# Mutating a minibinder against a MarR family regulator

The target is a DNA-binding transcriptional regulator of the MarR family, from Eubacteriales.

Target sequence: MKQFLIKQIFATVFSLNNKIQEESNKLSGKITLRQFMLMLAVEHIPSGERSYNMLAKKLGTTKQNAKQLVESLQRKQYVCIEPHATDKRAVNISLTPAGLQAALEFAEASDGFLNRAAEKFTTEELEQLWALLKRFYAFDGIEMDGFDNHEEETE

Starting binder: MLRRERREAILELLDVIEEMDDEDDARRILRMILRYFFGIDRDETKDMDVEELIRMIRRLLRR

In silico complex, binder last:
Amino acid sequence: MKQFLIKQIFATVFSLNNKIQEESNKLSGKITLRQFMLMLAVEHIPSGERSYNMLAKKLGTTKQNAKQLVESLQRKQYVCIEPHATDKRAVNISLTPAGLQAALEFAEASDGFLNRAAEKFTTEELEQLWALLKRFYAFDGIEMDGFDNHEEETE
Amino acid sequence: MLRRERREAILELLDVIEEMDDEDDARRILRMILRYFFGIDRDETKDMDVEELIRMIRRLLRR
Repeated sequence: MKQFLIKQIFATVFSLNNKIQEESNKLSGKITLRQFMLMLAVEHIPSGERSYNMLAKKLGTTKQNAKQLVESLQRKQYVCIEPHATDKRAVNISLTPAGLQAALEFAEASDGFLNRAAEKFTTEELEQLWALLKRFYAFDGIEMDGFDNHEEETE
Repeated sequence: MLRRERREAILELLDVIEEMDDEDDARRILRMILRYFFGIDRDETKDMDVEELIRMIRRLLRR
């Protein structure tokens, strides 16, 4: 039973990722889901700690893929990159006004399908699902770095 | 508390928005900023004009 269930969950995550990407392809002509997630990762890592390795870790992907996403966003003028004088692995990357606007438009366009998906669950079920997915992500001992920092806290 | 670079990015976007000719587009973007960065519902901003929205965002950024 346990082996059957973990295999089903693995297969379900694969299909779910493909389904989410297909829904996202319907939403935007400016950026892809992967580009949006890269910009979200930039916003969730303090500027002095950004590197291609840290961006890749935040997204669960490779350093090479993270670098390719950054370069594609730079070509669209959605991010700016400046050299970091003291740490050669660090990148001084930030969103431009156009990039921030594109990210906000993507977020707005995605509300519809996120709301439809959420209608299938209670808040308690979503909290439990999120905790269990984080545990699954950590199957190799590497914790999900996540996007659970509050950015709306004000003083 | 809002990160410094996030505040600067929003302020730069406000400067771009103030140069926009399309008032409806400007309102849409300003209301998205309020919704996604400050948790302010669409219902709370639906009757505000561009000038009011900009003032509100600038005030919230000063906290």

All structures and binding effects described here are computed predictions, and none has been measured.

## Step 1: Arg28Met

Arg28, in the binder's second helix, forms salt bridges with target Glu105 and Glu108. Can uncharged methionine take its place?

The mutation is predicted to be harmful, and the binder has no reliable placement on the target. Methionine is long, but probably lacks the polar end these glutamates need.

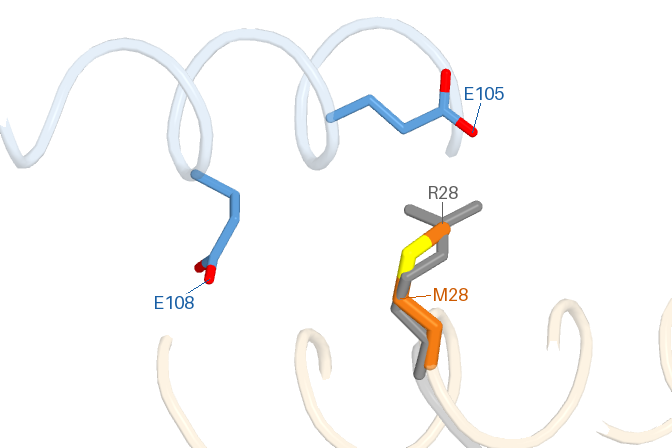
Arg28Met beside target Glu105 and Glu108, with the old side chain gray, the new one orange and target residues blue. The close-ups each come from a single predicted structure, whose polar contacts are dashed; the discussion ignores those that don't recur across predictions.

## Step 2: Tyr36Lys

Binder Tyr36, in the second helix, rests against target Leu104, Ala107 and Glu108 and hydrogen-bonds to Asp111. How does lysine fare near these acids?

Lysine is predicted to be harmful, leaving the binding mode uncertain. A positive charge apparently cannot replace a ring that covers nonpolar surface while presenting a hydroxyl.

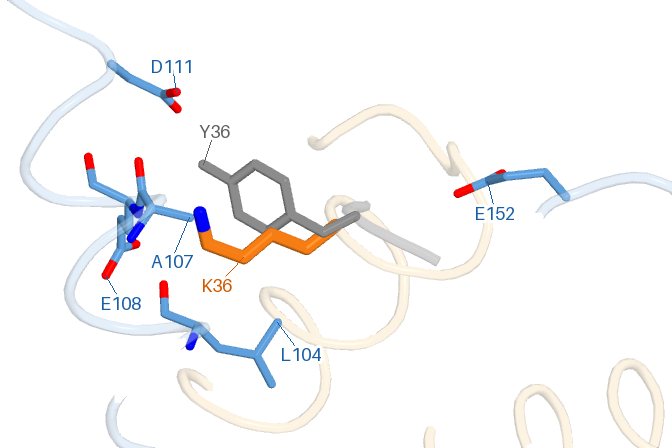
Tyr36Lys, overlaid on the parent's pose, with target Leu104, Ala107, Glu108 and Asp111.

## Step 3: Arg28His

What if histidine replaces the binder arginine that pairs with target Glu105 and Glu108?

This exchange is predicted to be harmless, with no gain to justify keeping it. His28 hydrogen-bonds to target Glu108. Set beside methionine, this suggests that a hydrogen-bond donor can suffice without a full charge.

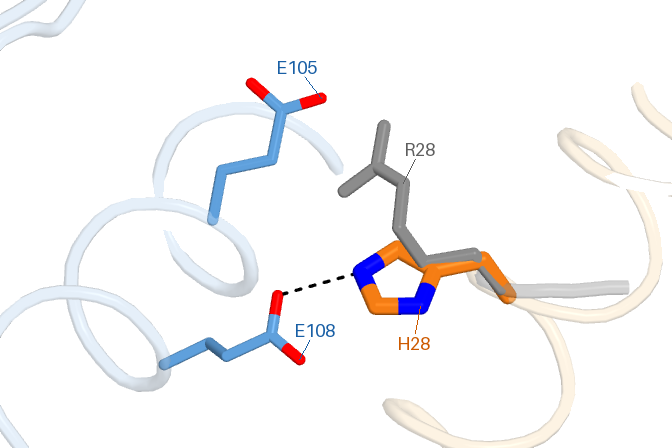
Arg28His with target Glu105 and Glu108.

## Step 4: Glu5Phe

In the binder's first helix, Glu5 makes a salt bridge with target Arg50. What follows from putting an aromatic ring there?

Phenylalanine is predicted to be harmless and is not adopted. The binder shifts, Phe5 lies against target Glu43, Leu95 and Leu100, and binder Arg3 loses its hydrogen bond to the target's Glu43 backbone. New packing may roughly offset the lost polar contacts.

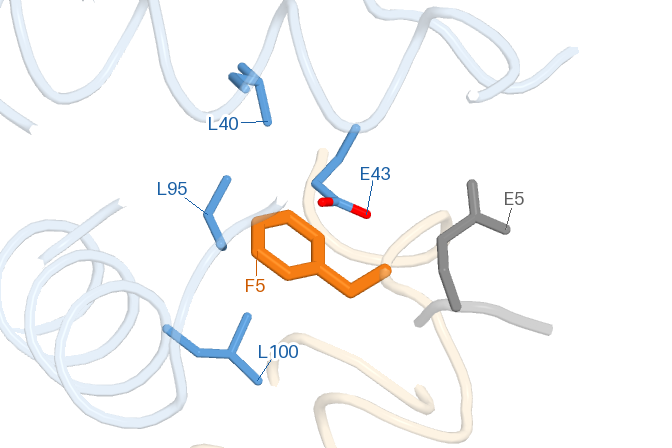
Glu5Phe, with the old binder overlaid on the new pose, near target Leu40, Glu43, Leu95 and Leu100.

## Step 5: Met32Arg/Arg63Asn

Binder Met32, in the second helix, lies against target Leu104, Glu105 and Glu108, while the terminal Arg63 makes no lasting contact. What happens when they become arginine and asparagine?

Together they are predicted to be harmful, and no dependable pose emerges. Placing a charge over target Leu104 is a plausible cause, though the mutations are not tested separately.

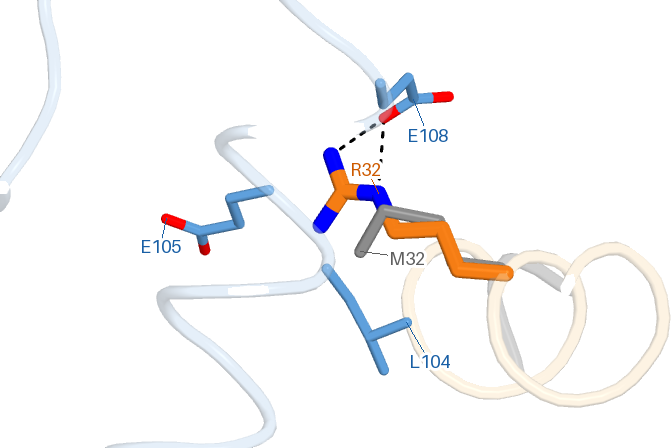
Met32Arg with target Leu104, Glu105 and Glu108.

## Step 6: Leu13Val

Leu13, in the binder's first helix, touches target Pro97 and Leu100. Does a smaller hydrophobic residue serve?

Valine is predicted to be harmful, with the binder's placement left in doubt. It may be too short to reach this patch, and its branching near the backbone suits helices less well.

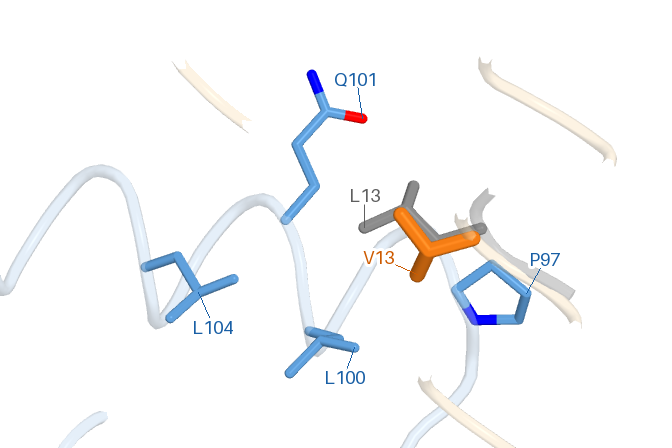
Leu13Val with target Pro97, Leu100, Gln101 and Leu104.

## Step 7: Met32Leu

How does leucine compare with binder Met32 against target Leu104, Glu105 and Glu108?

Leucine is predicted to be helpful, and this variant becomes the parent sequence, on which later mutations are made. Leu32 touches the same target residues, so the contacts alone do not explain the gain. A less flexible hydrophobic side chain may cost less to fix in place.

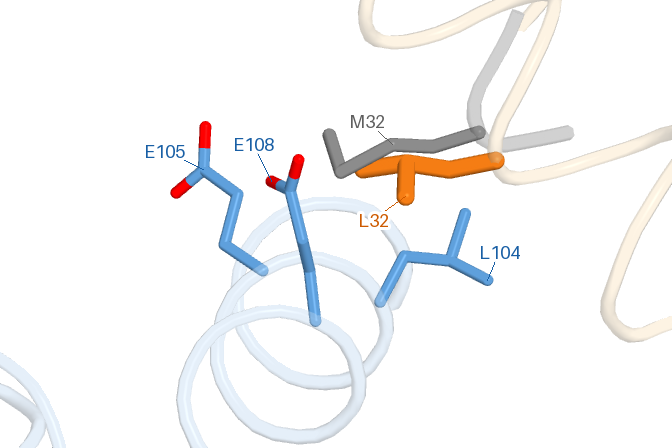
Met32Leu with target Leu104, Glu105 and Glu108.

## Step 8: Arg42Lys

Binder Arg42, in a loop, pairs with target Asp111 in the starting design but has no persistent partner in the parent sequence. Does lysine change anything?

The swap is predicted to be harmless and is set aside. Lys42 also finds no regular partner, which suggests a peripheral position. Binder Glu5 loses a hydrogen bond to the backbone of target Ser47, at no evident cost.

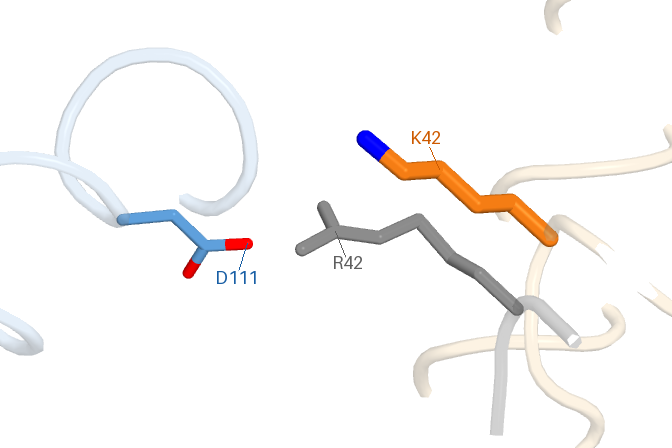
Arg42Lys near target Asp111.

## Step 9: Arg35Lys

From the binder's second helix, Arg35 forms a salt bridge with target Asp111. Are arginine and lysine interchangeable here?

Lysine is predicted to be harmless, and the parent sequence stays. Lys35 preserves the bridge, so either positive group seems adequate. Elsewhere, binder Leu2 meets target His44, and binder Glu5 lets go of the target's Ser47 backbone.

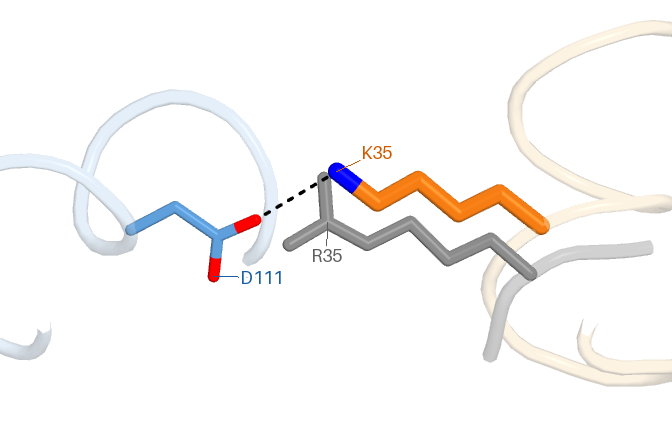
Arg35Lys with target Asp111.

## Step 10: Arg28Phe

In the parent sequence, binder Arg28 both leans on target Glu105 and forms a salt bridge with it. What does phenylalanine do here?

It is predicted to be very harmful, and the complex cannot be modelled with confidence. Histidine's tolerated ring can donate a hydrogen bond, whereas phenylalanine, like methionine, cannot. Polarity is the likely difference.

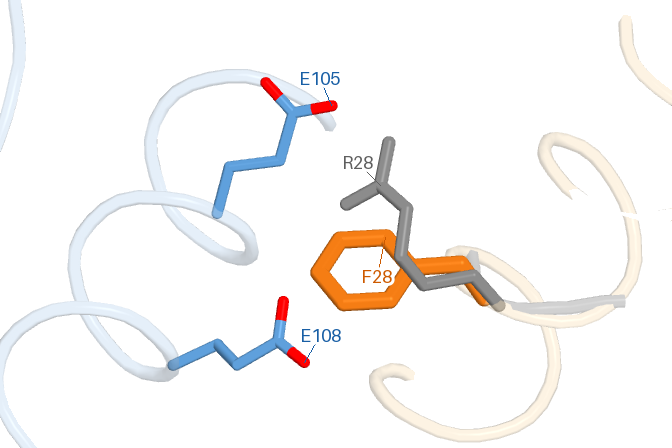
Arg28Phe, overlaid on the parent's pose, with target Glu105 and Glu108.

## Step 11: Arg42Phe

Binder Arg42 has no consistent hold on the target. How is phenylalanine received in this loop?

Here the ring is predicted to be harmless, and it is not retained. Phe42 only grazes target Glu108. With both lysine and phenylalanine tolerated, this position probably contributes little.

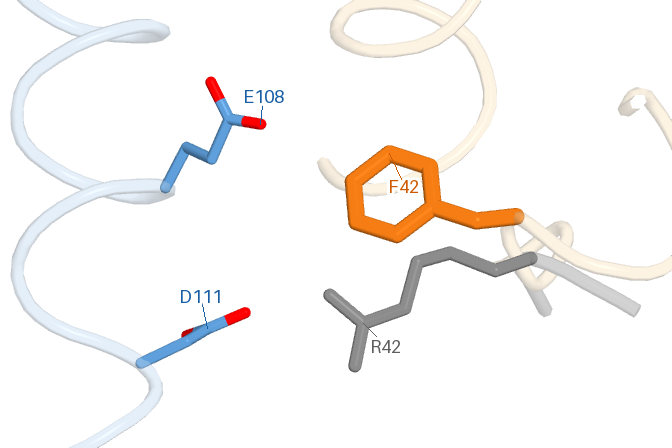
Arg42Phe near target Glu108 and Asp111.

## Step 12: Arg6Gln

Arg6, in the binder's first helix, makes a salt bridge with target Glu43. What is the effect of neutral, polar glutamine?

The mutation is predicted to be harmless, leaving the parent sequence unchanged. Gln6 hydrogen-bonds to target His150 instead, and one polar contact may simply stand in for another.

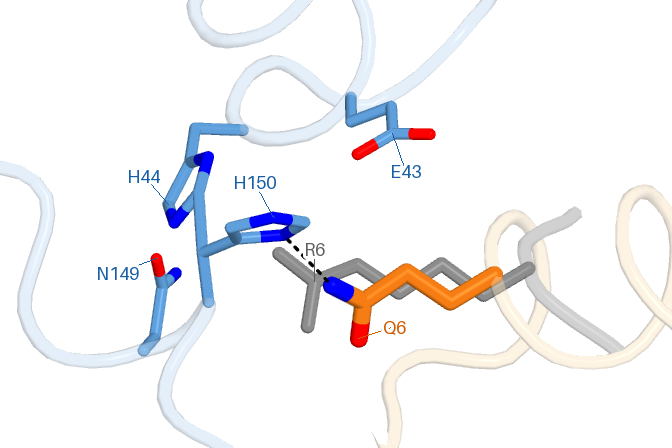
Arg6Gln with target Glu43, His44, Asn149 and His150.

## Step 13: Ile29Trp

Binder Ile29, in the second helix, sits against target Gln101. What comes of the much larger tryptophan?

Tryptophan is predicted to be harmful. Trp29 spreads over target Gln101, Leu104 and Glu105, and binder Leu13 reaches Gln101. However, the binder moves, and its Leu32 loses target Leu104 and Glu105. The bulky ring seems to displace a useful neighbor.

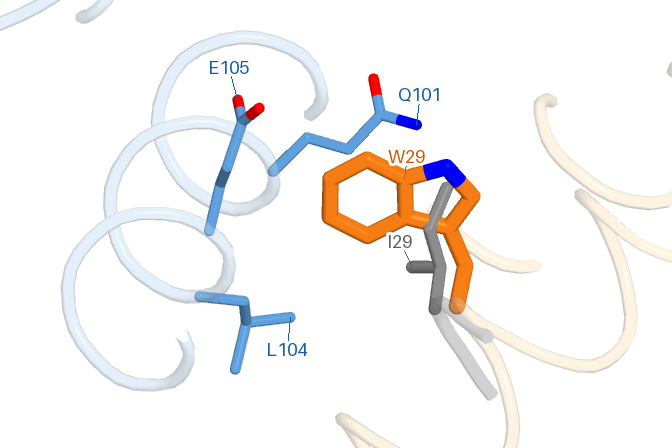
Ile29Trp with target Gln101, Leu104 and Glu105.

## Step 14: Ala9Leu

Ala9, in the binder's first helix, just brushes target Leu100. How does a larger side chain fare here?

Leucine is predicted to be very helpful and enters the parent sequence. Leu9 nestles against target Leu95, Thr96, Pro97 and Leu100, probably filling a largely nonpolar space that alanine leaves open. As the pose adjusts, binder Arg6 gains a salt bridge with target Glu152, binder Val16 leaves target Pro97, and binder Glu5 releases the target's Ser47 backbone.

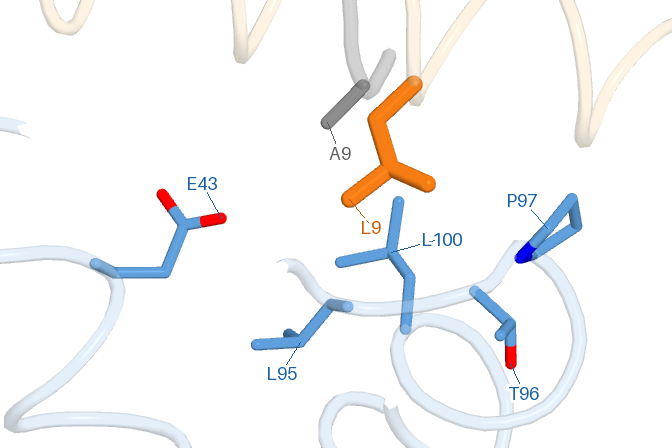
Ala9Leu with target Glu43, Leu95, Thr96, Pro97 and Leu100.

## Step 15: Leu32His

Binder Leu32 covers target Leu104, Glu105 and Glu108. Does histidine suit this mixed surface?

Histidine is predicted to be very harmful. His32 touches and hydrogen-bonds to target Glu108 but gives up Leu104 and Glu105. Binder Arg42 gains a bridge to target Asp111, while binder Arg6 and Tyr36 lose their bonds to target Glu152 and the Ala107 backbone, respectively. Taken with the arginine variant, this suggests that nonpolar cover matters most here.

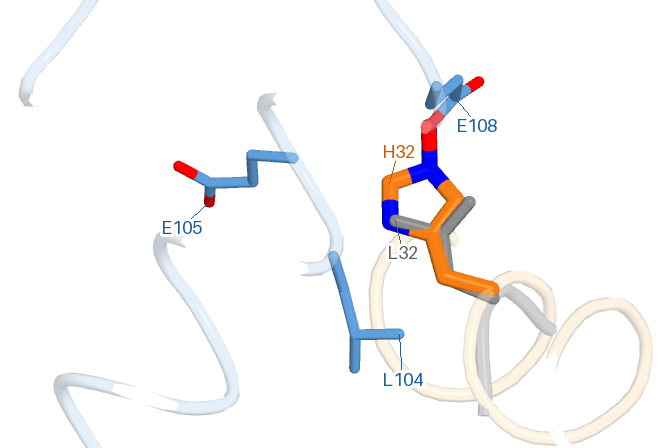
Leu32His with target Leu104, Glu105 and Glu108.

## Step 16: Arg28Thr/Ile33Met

Binder Arg28 bridges target Glu105 and Glu108, and Ile33, in the same binder helix, skims target Leu104. What do threonine and methionine do together?

The pair is predicted to be very harmful. Thr28 makes no stable contact, Met33 still only skims target Leu104, and binder Leu32 loses target Glu105. New contacts from binder Met1, Arg6 and Arg35 do not compensate. Threonine is polar but probably too short to reach the glutamates, although Met33 may share the blame.

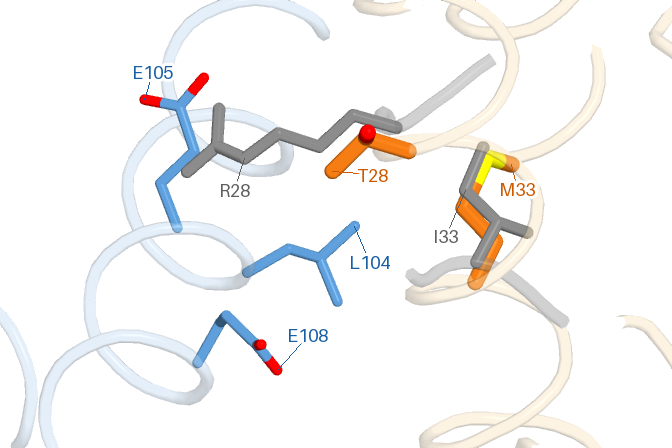
Arg28Thr/Ile33Met with target Leu104, Glu105 and Glu108.

## Step 17: Glu12Arg/Met20Arg

Glu12, in the binder's first helix, hardly meets target Pro97, and Met20, in the following loop, has no regular partner. What happens when both become arginine?

The combination is predicted to be helpful, and both join the parent sequence. Arg12 lies against target Pro97, and Arg20 hydrogen-bonds to target Gln101. Binder Ile29 reaches target Glu105, and binder Arg3 bonds to the target's Glu43 backbone while nearing the like charge of Arg50. Binder Arg6 loses target Glu152.

Arginine's reach and the added positive charge may suit this acidic face, but neither mutation can be credited alone.

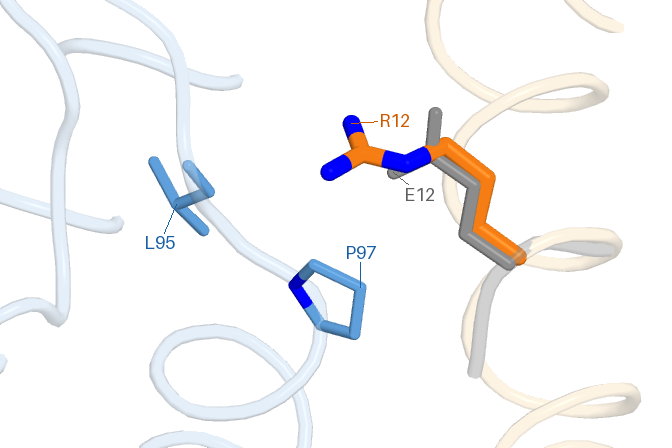
Glu12Arg with target Leu95 and Pro97.

## Step 18: Arg7Leu/Ile33Ala

Arg7, in the binder's first helix, makes no sustained contact, and binder Ile33 only grazes target Leu104. How do leucine and alanine fare in their places?

This pair is predicted to be very harmful and is discarded. Leu7 finds no partner, and Ala33 still grazes target Leu104. Binder Ile29 loses target Glu105, while binder Arg6 gains a hydrogen bond to the target's Glu43 backbone. These small changes hardly explain so large a drop. Ile33 may support the binder's own fold, but it is never mutated alone.

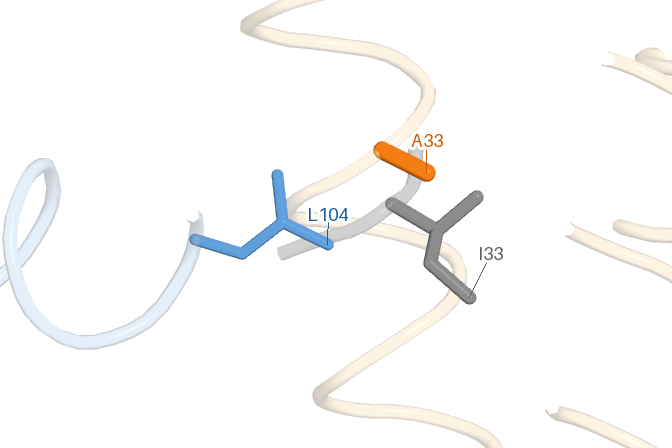
Ile33Ala near target Leu104.

## The resulting design

The best design, from step 17, carries Ala9Leu/Glu12Arg/Met20Arg/Met32Leu. Its interface is modelled with confidence, and it is predicted to bind far better than the starting binder.

Final binder: MLRRERRELILRLLDVIEERDDEDDARRILRLILRYFFGIDRDETKDMDVEELIRMIRRLLRR

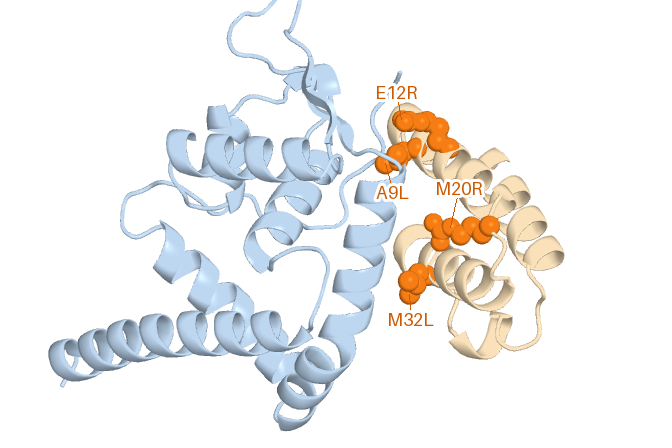
The final complex, with the target pale blue, the binder pale orange and the side chains that differ from the start as orange spheres.

## What this target wants from a binder

The predictions favor hydrophobic side chains of fitting size along the target surface from Leu95 to Leu104. Binder Leu9 and Leu13 cover the region around target Pro97 and Leu100, while binder Leu32 and Tyr36 cover target Leu104, with the tyrosine also hydrogen-bonding to Asp111. Binder Val16, Ile29 and Phe37 complete the modelled packing.

Around this core, the predictions favor polar groups that reach their partners. Binder position 28 takes arginine or histidine for the target's Glu105/Glu108 patch, and position 35 takes arginine or lysine for target Asp111. Arginines at binder positions 12 and 20 are favored as a pair. Positions 5, 6 and 42 tolerate the substitutions tried.

The predictions disfavor nonpolar residues at binder position 28, histidine and possibly arginine at 32, lysine at 36, a shortened side chain at 13 and a bulky ring at 29. They also suggest keeping binder Ile33, although that evidence comes only from paired mutations.